# Fitting a nanobody to a helical site on a MazG-like protein

A surface that mixes leucines and valines with glutamates, glutamines and arginines poses a chemical problem: a binder must cover the nonpolar groups without leaving polar ones buried and unpaired. Here that surface belonged to a MazG-like nucleotide pyrophosphohydrolase family protein from Pseudomonadota, and the binder was a 124-residue nanobody. All structures and binding outcomes were computed, and none was tested experimentally.

Target sequence: MSGFEDFAGQAQQLEREIARWGLVLGIDWDDSAQVAQLAREAIECHMDRENPECTSKDPKTRARIELFGLAQLMLTVMTESANEGIHTHGGPAWKALGRALYEESANRGERA

Starting nanobody: DVQLVESGGGLVQPGGSLRLSCAASGFTSDIQRMGWFRQAPGKEREFIGAISLLYGVKYYAVSEKGRFTISRDNSKNTLYLQMNSLRPEDTAVYYCAAGESYYVFTGAEYWDYWGQGTLVTVSS

Folding the sequences together gives this model.
């Protein structure tokens, strides 16, 4: 699959997987409090790479970690697309999660 | 079992280029990502970059982003590291690694499979 510089194709594929894992986990993308909590957990896993809770040992924890990984990949696509001057958009699941990730990052920088 | 074999290391002059290869065998569908690390004498193993196998998304350590490029030959199950503008500080053993999670951890302890390494020496 030729996807290294196909940002739109990568984003579409990642959106489908984020939405699918969200369904498995019972995520209501319209529940801003639930999505904000998910974003906080994702940021904390990224910041504390030695946290054993960020490596899966059971199916539910594994599914959550895989969702965090997919979010990390989507952030990479969005960053690289922007660096190339290309506007790349995700779908509804990413828009909810991406907004929450942005807001949580701003809150942490604002409070620091 | 997944086996990773690096090749392409050697002696190169400052300013030169080198392309490392990592041949994977025993591959299973559980492997989600491959990446490169290096370890200089007396230092900790350092993350260079990774690629997601299914999605093709590349991720690089910030400090090396412009000089090193990761690529993969899907037909040969081989990962490459193209290194340009090499400096003596790039002298290290370079390791190929693979992991079973989509989450791209930069810590070496979160990677499940490792090659034996290939030595790169940058010296006049």
């Amino acid at each position: 699959m030729s996807g290294f510089e196909d940002f739109a194709g990568q984003a579409q594929q990642l959106e489908r997987e984020i939405a699918r894992w969200g369904l498995v986990l019972g995520i209501d993308w319209d529940d801003s409090a639930q999505v904000a909590q998910l974003a906080r957990e994702a940021i904390e896993c990224h910041m504390d790479r030695e946290n054993p809770e960020c490596t899966s040992k059971d199916p539910k924890t594994r599914a959550r970690i895989e969702l965090f990984g997919l979010a990390q990949l989507m952030l990479t696509v969005m960053t690289e697309s922007a660096n190339e001057g290309i506007h790349t958009h995700g779908g509804p699941a990413w828009k909810a999660l991406g907004r929450a990730l942005y807001e949580e990052s701003a809150n942490r920088g604002e409070r620091a | 079992d997944v086996q990773l074999v690096e090749s392409g290391g050697g002696l190169v002059q400052p300013g030169g280029s080198l392309r490392l290869s990592c041949a994977a065998s025993g591959f299973t569908s559980d492997i989600q990502r491959m990446g490169w690390f290096r370890q200089a004498p007396g230092k900790e193993r350092e993350f260079i970059g990774a690629i997601s196998l299914l999605y093709g998304v590349k991720y690089y350590a910030v400090s090396e982003k412009g000089r090193f490029t990761i690529s993969r030959d899907n037909s040969k199950n081989t990962l490459y590291l193209q290194m340009n503008s090499l400096r003596p500080e790039d002298t290290a053993v370079y390791y190929c690694a693979a992991g079973e999670s989509y989450y791209v951890f930069t810590g070496a302890e979160y990677w499940d499979y490792w090659g034996q390494g290939t030595l790169v020496t940058v010296s006049s």

Numbering runs sequentially along each chain rather than by an antibody scheme. Each trial made replacements in the current lead, the best nanobody so far. At the start, its CDR2 and CDR3 loops supplied most of the contacts.

## 1. Phe105 to Arg

Phe105, in CDR3, rested against target Cys54 and Thr55. The binder bearing Arg was predicted to stick about as well as the starting design, which remained the lead. Arginine only grazed target Cys45, Arg49, Cys54 and Ile65, suggesting that the ring's packing had been dispensable.

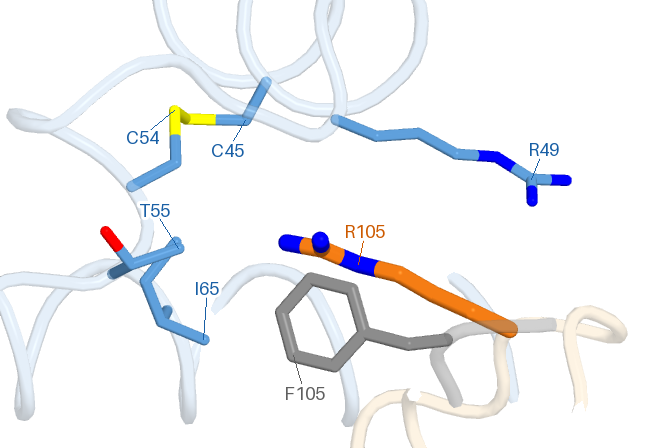
Phe105 to Arg, with the old side chain gray, the new one orange, and target Cys45, Arg49, Cys54, Thr55 and Ile65 blue. These views use one predicted model apiece and draw its polar contacts as dashes; a bond that most other predictions lack is treated as absent in the text.

## 2. Tyr55 to Ala

Tyr55, in CDR2, lay against target Gln13, Leu14, Glu17, Leu70 and Leu73, and its backbone hydrogen-bonded to Gln10. With Ala there, predicted affinity went up sharply, and this variant became the lead.

Alanine kept the backbone bond and touched target Gln10 and Gln13, while binder Leu54 gained contact with target Glu17. The bulky ring had probably kept the loop from settling, a reminder that a side chain can touch many residues and still fit poorly.

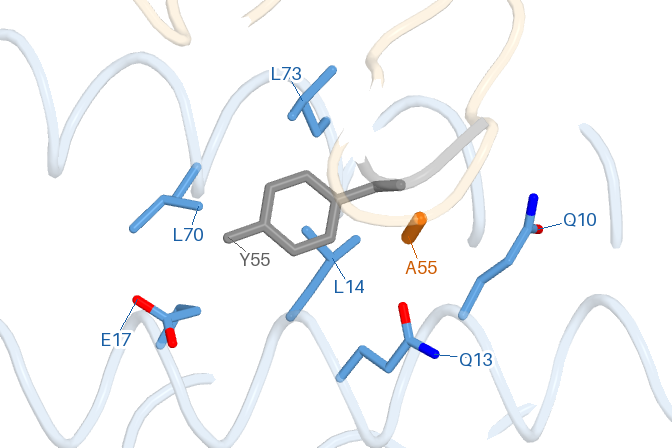
Tyr55 to Ala beside target Gln10, Gln13, Leu14, Glu17, Leu70 and Leu73.

## 3. Ala55 to Leu and Gly99 to Asp

Ala55 sat against target Gln10 and Gln13, whereas Gly99, in CDR3, had no steady target contact. Following both replacements, predicted binding was greatly reduced, and the lead stood. No reliable bound arrangement emerged. Leucine may have crowded CDR2, or aspartate may have distorted CDR3, but this trial could not separate the two.

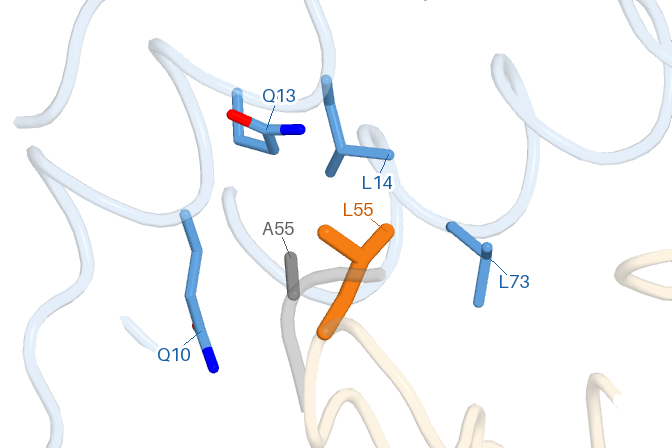
Ala55 to Leu beside target Gln10, Gln13, Leu14 and Leu73.

## 4. Gly99 to Asp and Phe105 to Arg

In the current lead, Gly99 had no regular partner and Phe105 only brushed target Arg49 and Cys54. The pair was classed as strongly affinity-reducing in the prediction and was dropped. The complex could not be modelled confidently.

Arg105 had been tolerated in the starting design, so suspicion fell on Asp99, although it was never tried alone. Glycine can matter without touching the target, because it permits backbone shapes that other residues resist.

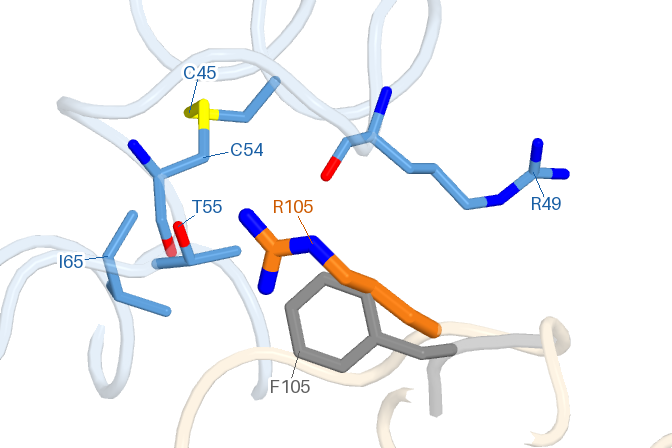
Phe105 to Arg, laid onto the earlier design's pose, near target Cys45, Arg49, Cys54, Thr55 and Ile65.

## 5. Ala55 to Gly and Val57 to Ile

Within CDR2, Ala55 touched target Gln10 and Gln13, and Val57 covered target Leu73, Thr76 and Val77. Introducing Gly and Ile lowered computed affinity steeply, and neither was kept. The variant had no dependable placement. Glycine may have loosened the loop, or isoleucine's extra carbon may have overfilled a snug contact.

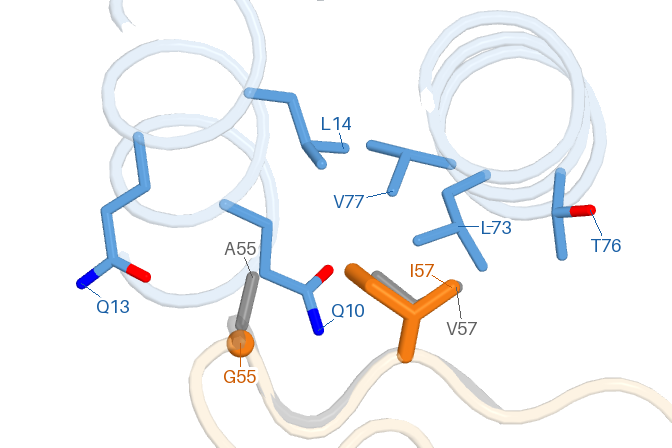
Ala55 to Gly and Val57 to Ile, laid onto the earlier design's pose, near target Gln10, Gln13, Leu73, Thr76 and Val77.

## 6. Ala55 to Leu

Ala55 combined a backbone hydrogen bond to target Gln10 with packing against Gln10 and Gln13. The Leu variant's predicted affinity was lower than that of the current lead, so alanine stayed.

Leucine reached target Gln10, Leu73 and Val77 but lost the backbone bond. Binder Ser52, Leu54 and Val57 also lost contact with target Leu73, Glu17 and Val77, respectively. Like tyrosine, leucine seemed to displace its neighbours. The milder loss than in trial 3 implied that Asp99 had added harm there.

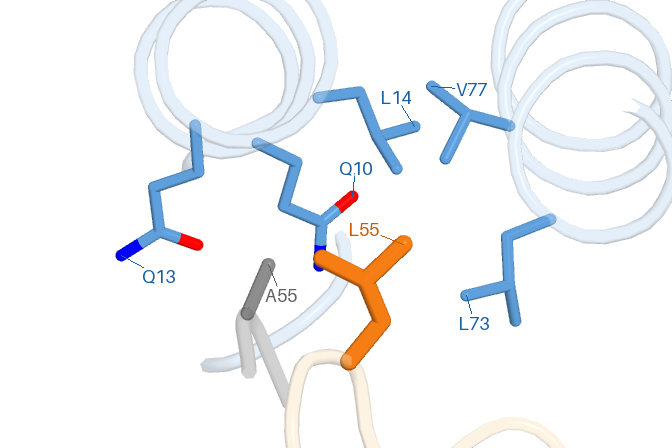
Ala55 to Leu beside target Gln10, Gln13, Leu14, Leu73 and Val77.

## 7. Ser101 to Asn

Ser101, in CDR3, hydrogen-bonded to target Glu66. The binder bearing Asn was predicted to stick far worse than the current lead and was set aside. No convincing complex was obtained. Asparagine can also donate hydrogen bonds, so its greater size or different geometry was the likelier difficulty.

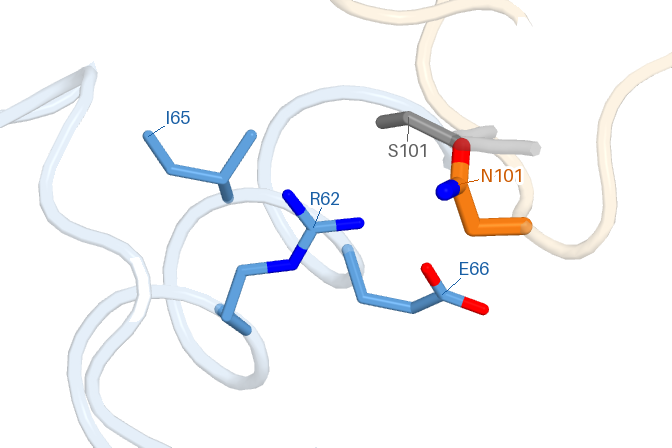
Ser101 to Asn near target Arg62, Ile65 and Glu66.

## 8. Ser101 to Tyr

This replacement exchanged the serine bonded to target Glu66 for an aromatic residue. Expected affinity went down sharply, leaving the lead unchanged. The binding geometry was uncertain, but a hydroxyl at the end of a large ring apparently could not substitute for one near the backbone.

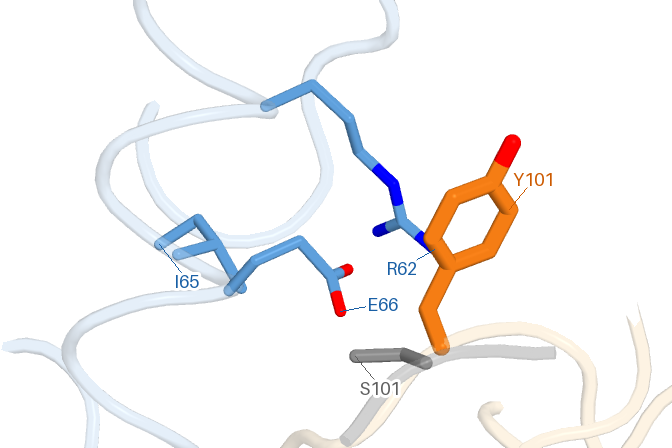
Ser101 to Tyr, laid onto the earlier design's pose, near target Arg62, Ile65 and Glu66.

## 9. Ser101 to Asn and Tyr103 to Phe

Ser101 bonded to target Glu66, while Tyr103, also in CDR3, hydrogen-bonded to target His46 and lay against Phe68, Gly69 and Gln72. Following these replacements, modelled binding was greatly reduced, and both were discarded. No trustworthy pose resulted. Asn101 alone had already produced a large loss, so the value of the Tyr103 hydroxyl remained unknown.

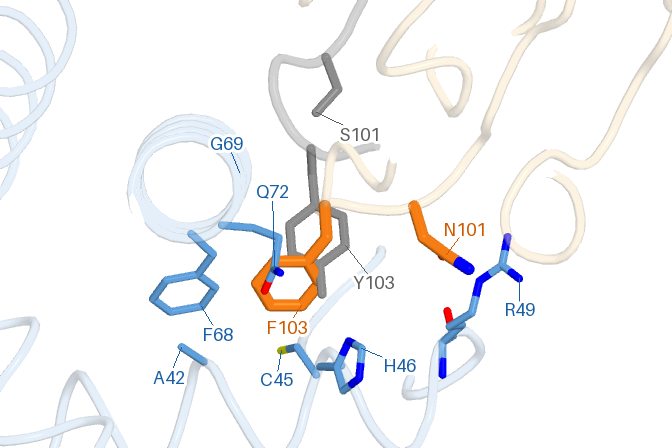
Tyr103 to Phe and Ser101 to Asn, with target His46, Arg49, Phe68, Gly69 and Gln72.

## 10. Val104 to Asp

Val104, in CDR3, hydrogen-bonded through its backbone to target Gln72. The prediction classed Asp as strongly affinity-reducing, and valine was retained. The variant could not be placed reliably. Aspartate offers the same backbone groups, so the cost may have come from drawing a charge out of water or from reshaping the loop.

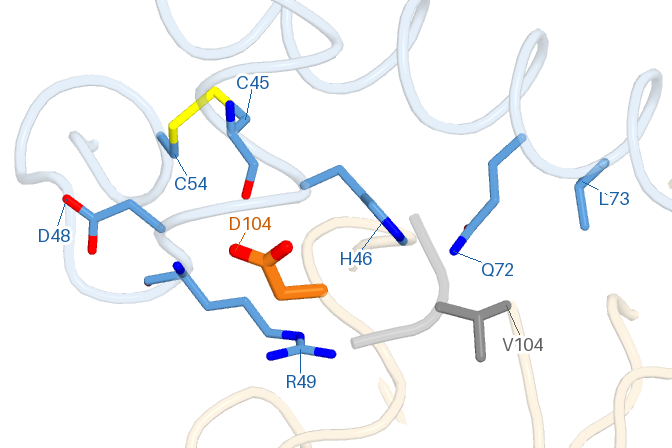
Val104 to Asp, laid onto the earlier design's pose, near target His46, Asp48, Arg49, Gln72 and Leu73.

## 11. Thr106 to Tyr

Thr106, in CDR3, hydrogen-bonded to target Arg49. Introducing Tyr kept predicted affinity about level, and the lead did not change. The ring leaned against Arg49, and binder Tyr59 gained contact with target Leu73. New packing plausibly offset the lost hydrogen bond.

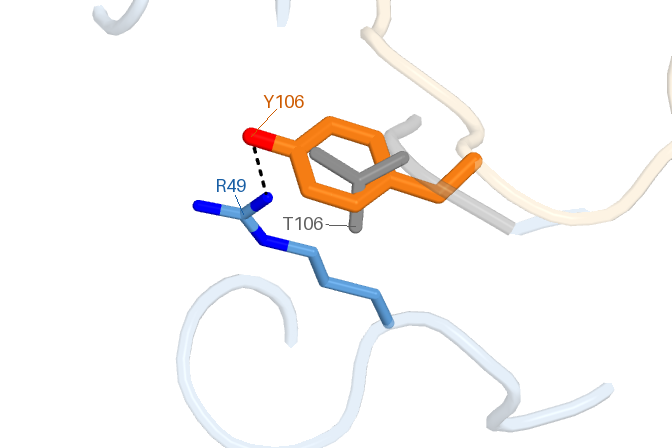
Thr106 to Tyr beside target Arg49.

## 12. Phe105 to Asp and Tyr110 to Thr

In CDR3, Phe105 lightly touched target Arg49 and Cys54, and Tyr110 rested on target Thr55. The double variant's computed affinity was higher than the current lead's, and both replacements were carried forward.

Asp105 formed a salt bridge with target Arg49, which Thr110 merely grazed. Binder Ala55 gained contact with target Leu14 and binder Tyr102 with target Glu17, while binder Tyr103 lost its packing against target Gly69 and Gln72. Charge pairing was a plausible explanation, but neither replacement was tried alone.

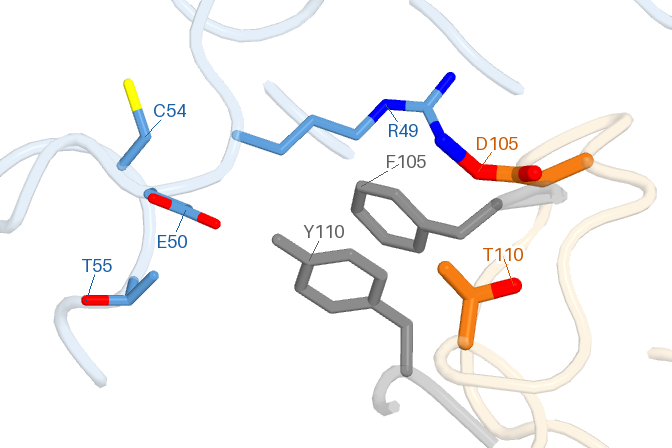
Phe105 to Asp and Tyr110 to Thr near target Arg49, Glu50, Cys54 and Thr55.

## 13. Ser52 to Val and Tyr102 to Gly

Ser52, in CDR2, touched target Leu73. Tyr102, in CDR3, covered target Glu17, Glu66, Gly69, Leu70 and Leu73, hydrogen-bonding to Glu17 and, through its backbone, to Glu66. Following the two replacements, predicted binding was severely reduced, and the lead stood. No well-defined complex emerged. Removing the ring probably left a gap, though the branched valine could also have interfered.

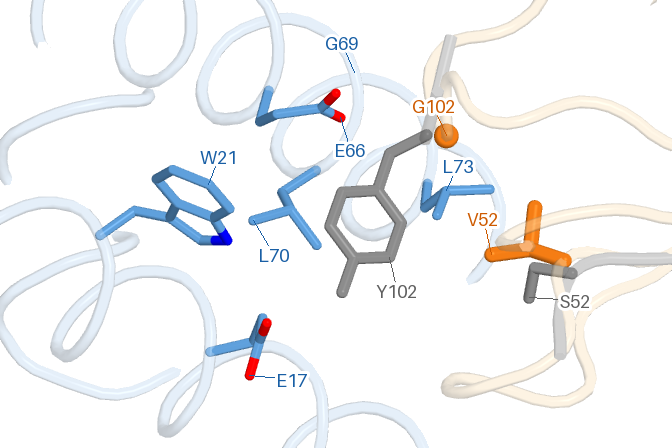
Ser52 to Val and Tyr102 to Gly, laid onto the earlier design's pose, near target Glu17, Glu66, Gly69, Leu70 and Leu73.

## 14. Leu54 to Tyr and Lys58 to Arg

In CDR2, Leu54 lay against target Leu14 and Glu17, while Lys58 scarcely reached target Thr76. The pair was predicted to be affinity-reducing and was not kept.

Tyr54 hydrogen-bonded with target Gln13 and touched Gln13 and Glu17, but no longer Leu14. Arg58 still only brushed Thr76. Lost nonpolar contact may have outweighed the new bonds, although an effect of arginine could not be excluded.

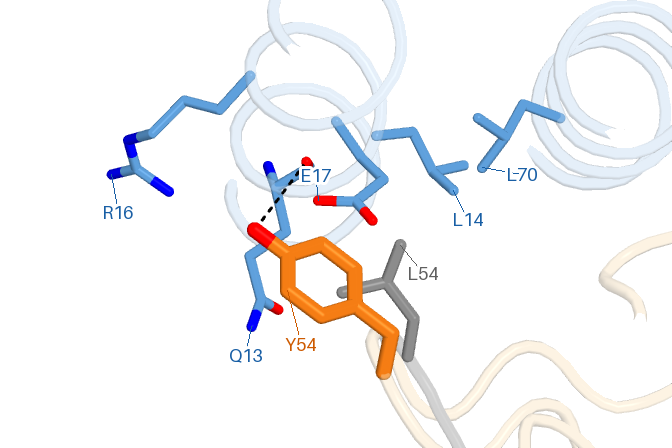
Leu54 to Tyr beside target Gln13, Leu14, Arg16, Glu17 and Leu70.

## 15. Tyr102 to Leu

Tyr102 covered the target helix from Glu66 to Leu73, also touched Glu17, and hydrogen-bonded to both glutamates. Introducing Leu raised predicted affinity, giving a new lead.

Leucine kept the packing against target Glu66, Gly69, Leu70 and Leu73 without either hydrogen bond. Framework Lys65 gained a salt bridge to target Glu80, while binder Glu100 lost its backbone bond to target Arg62. Nonpolar fit seemed to matter most here, perhaps because interface hydrogen bonds often just replace bonds to water.

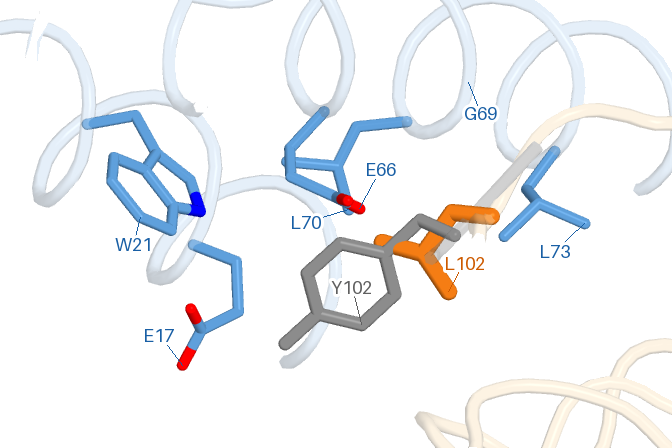
Tyr102 to Leu beside target Glu17, Trp21, Glu66, Gly69, Leu70 and Leu73.

## 16. Gly56 to Pro

Gly56, in CDR2, made a backbone hydrogen bond to target Gln10. The Pro variant's modelled affinity was lower than the current lead's, so glycine stayed.

Proline preserved that bond, but binder Ala55 lost its own bond to Gln10 and its contact with target Gln13, and binder Lys58 lost a salt bridge to target Glu5. New CDR3 contacts with target His46 and Arg49 did not compensate. Proline's rigid ring probably bent CDR2 out of its preferred shape.

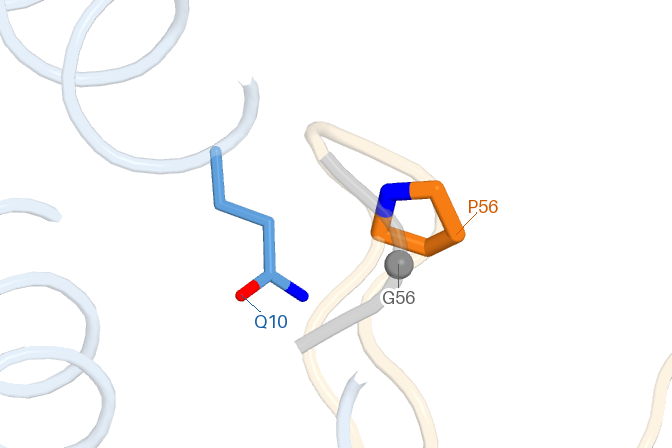
Gly56 to Pro beside target Gln10.

## 17. Ser101 to Lys

In the current lead, Ser101 made only faint contact with target Glu66. The binder bearing Lys was predicted to stick far worse and was dropped. No credible pose was found, despite the opposite charge nearby. Together with the Asn and Tyr results, this suggested a limit on size at position 101.

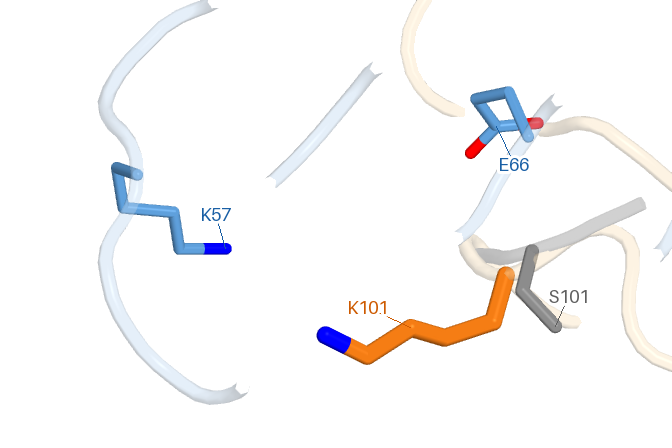
Ser101 to Lys, laid onto the earlier design's pose, near target Lys57 and Glu66.

## What this target wants from a binder

The best design came from trial 15 and carried Tyr55 to Ala, Tyr102 to Leu, Phe105 to Asp and Tyr110 to Thr. It was predicted to bind far better than the start, with a confidently modelled interface.

Final nanobody: DVQLVESGGGLVQPGGSLRLSCAASGFTSDIQRMGWFRQAPGKEREFIGAISLLAGVKYYAVSEKGRFTISRDNSKNTLYLQMNSLRPEDTAVYYCAAGESLYVDTGAETWDYWGQGTLVTVSS

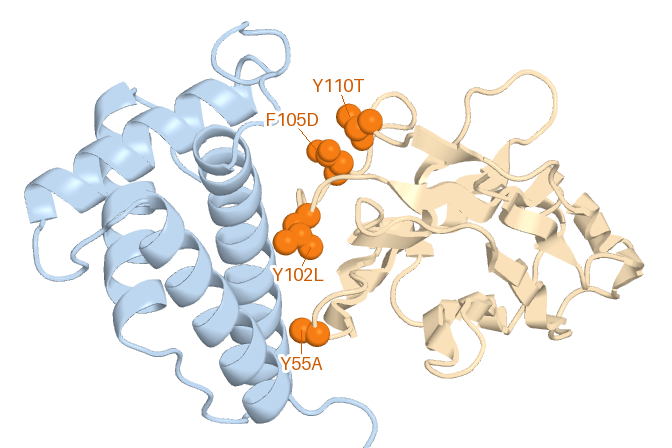
The final complex, with the target pale blue, the binder pale orange, and side chains that differ from the start as orange spheres.

In CDR2, the predictions favored a compact turn, with Ala55 and Gly56 offering their backbones to target Gln10. Around it, Leu54 covered target Leu14 and Glu17, Ser52 met target Leu73, and Val57 covered target Leu73, Thr76 and Val77.

In CDR3, they favored a small serine at 101, an aliphatic leucine at 102 against target Gly69, Leu70 and Leu73, and a nonpolar valine at 104 beside target Gln72. Aromatic Tyr103 lay against target His46, Arg49, Ile65 and Phe68. Complementary charges completed the interface, with binder Asp105, Lys58 and Lys65 pairing with target Arg49, Glu5 and Glu80, respectively.

The predictions disfavored bulk at binder positions 55 and 101, proline at 56 and aspartate at 104, and probably aspartate at 99. Glycine at 55 or 102 and tyrosine at 54 fared poorly but were tried only alongside other replacements, so those warnings remained tentative.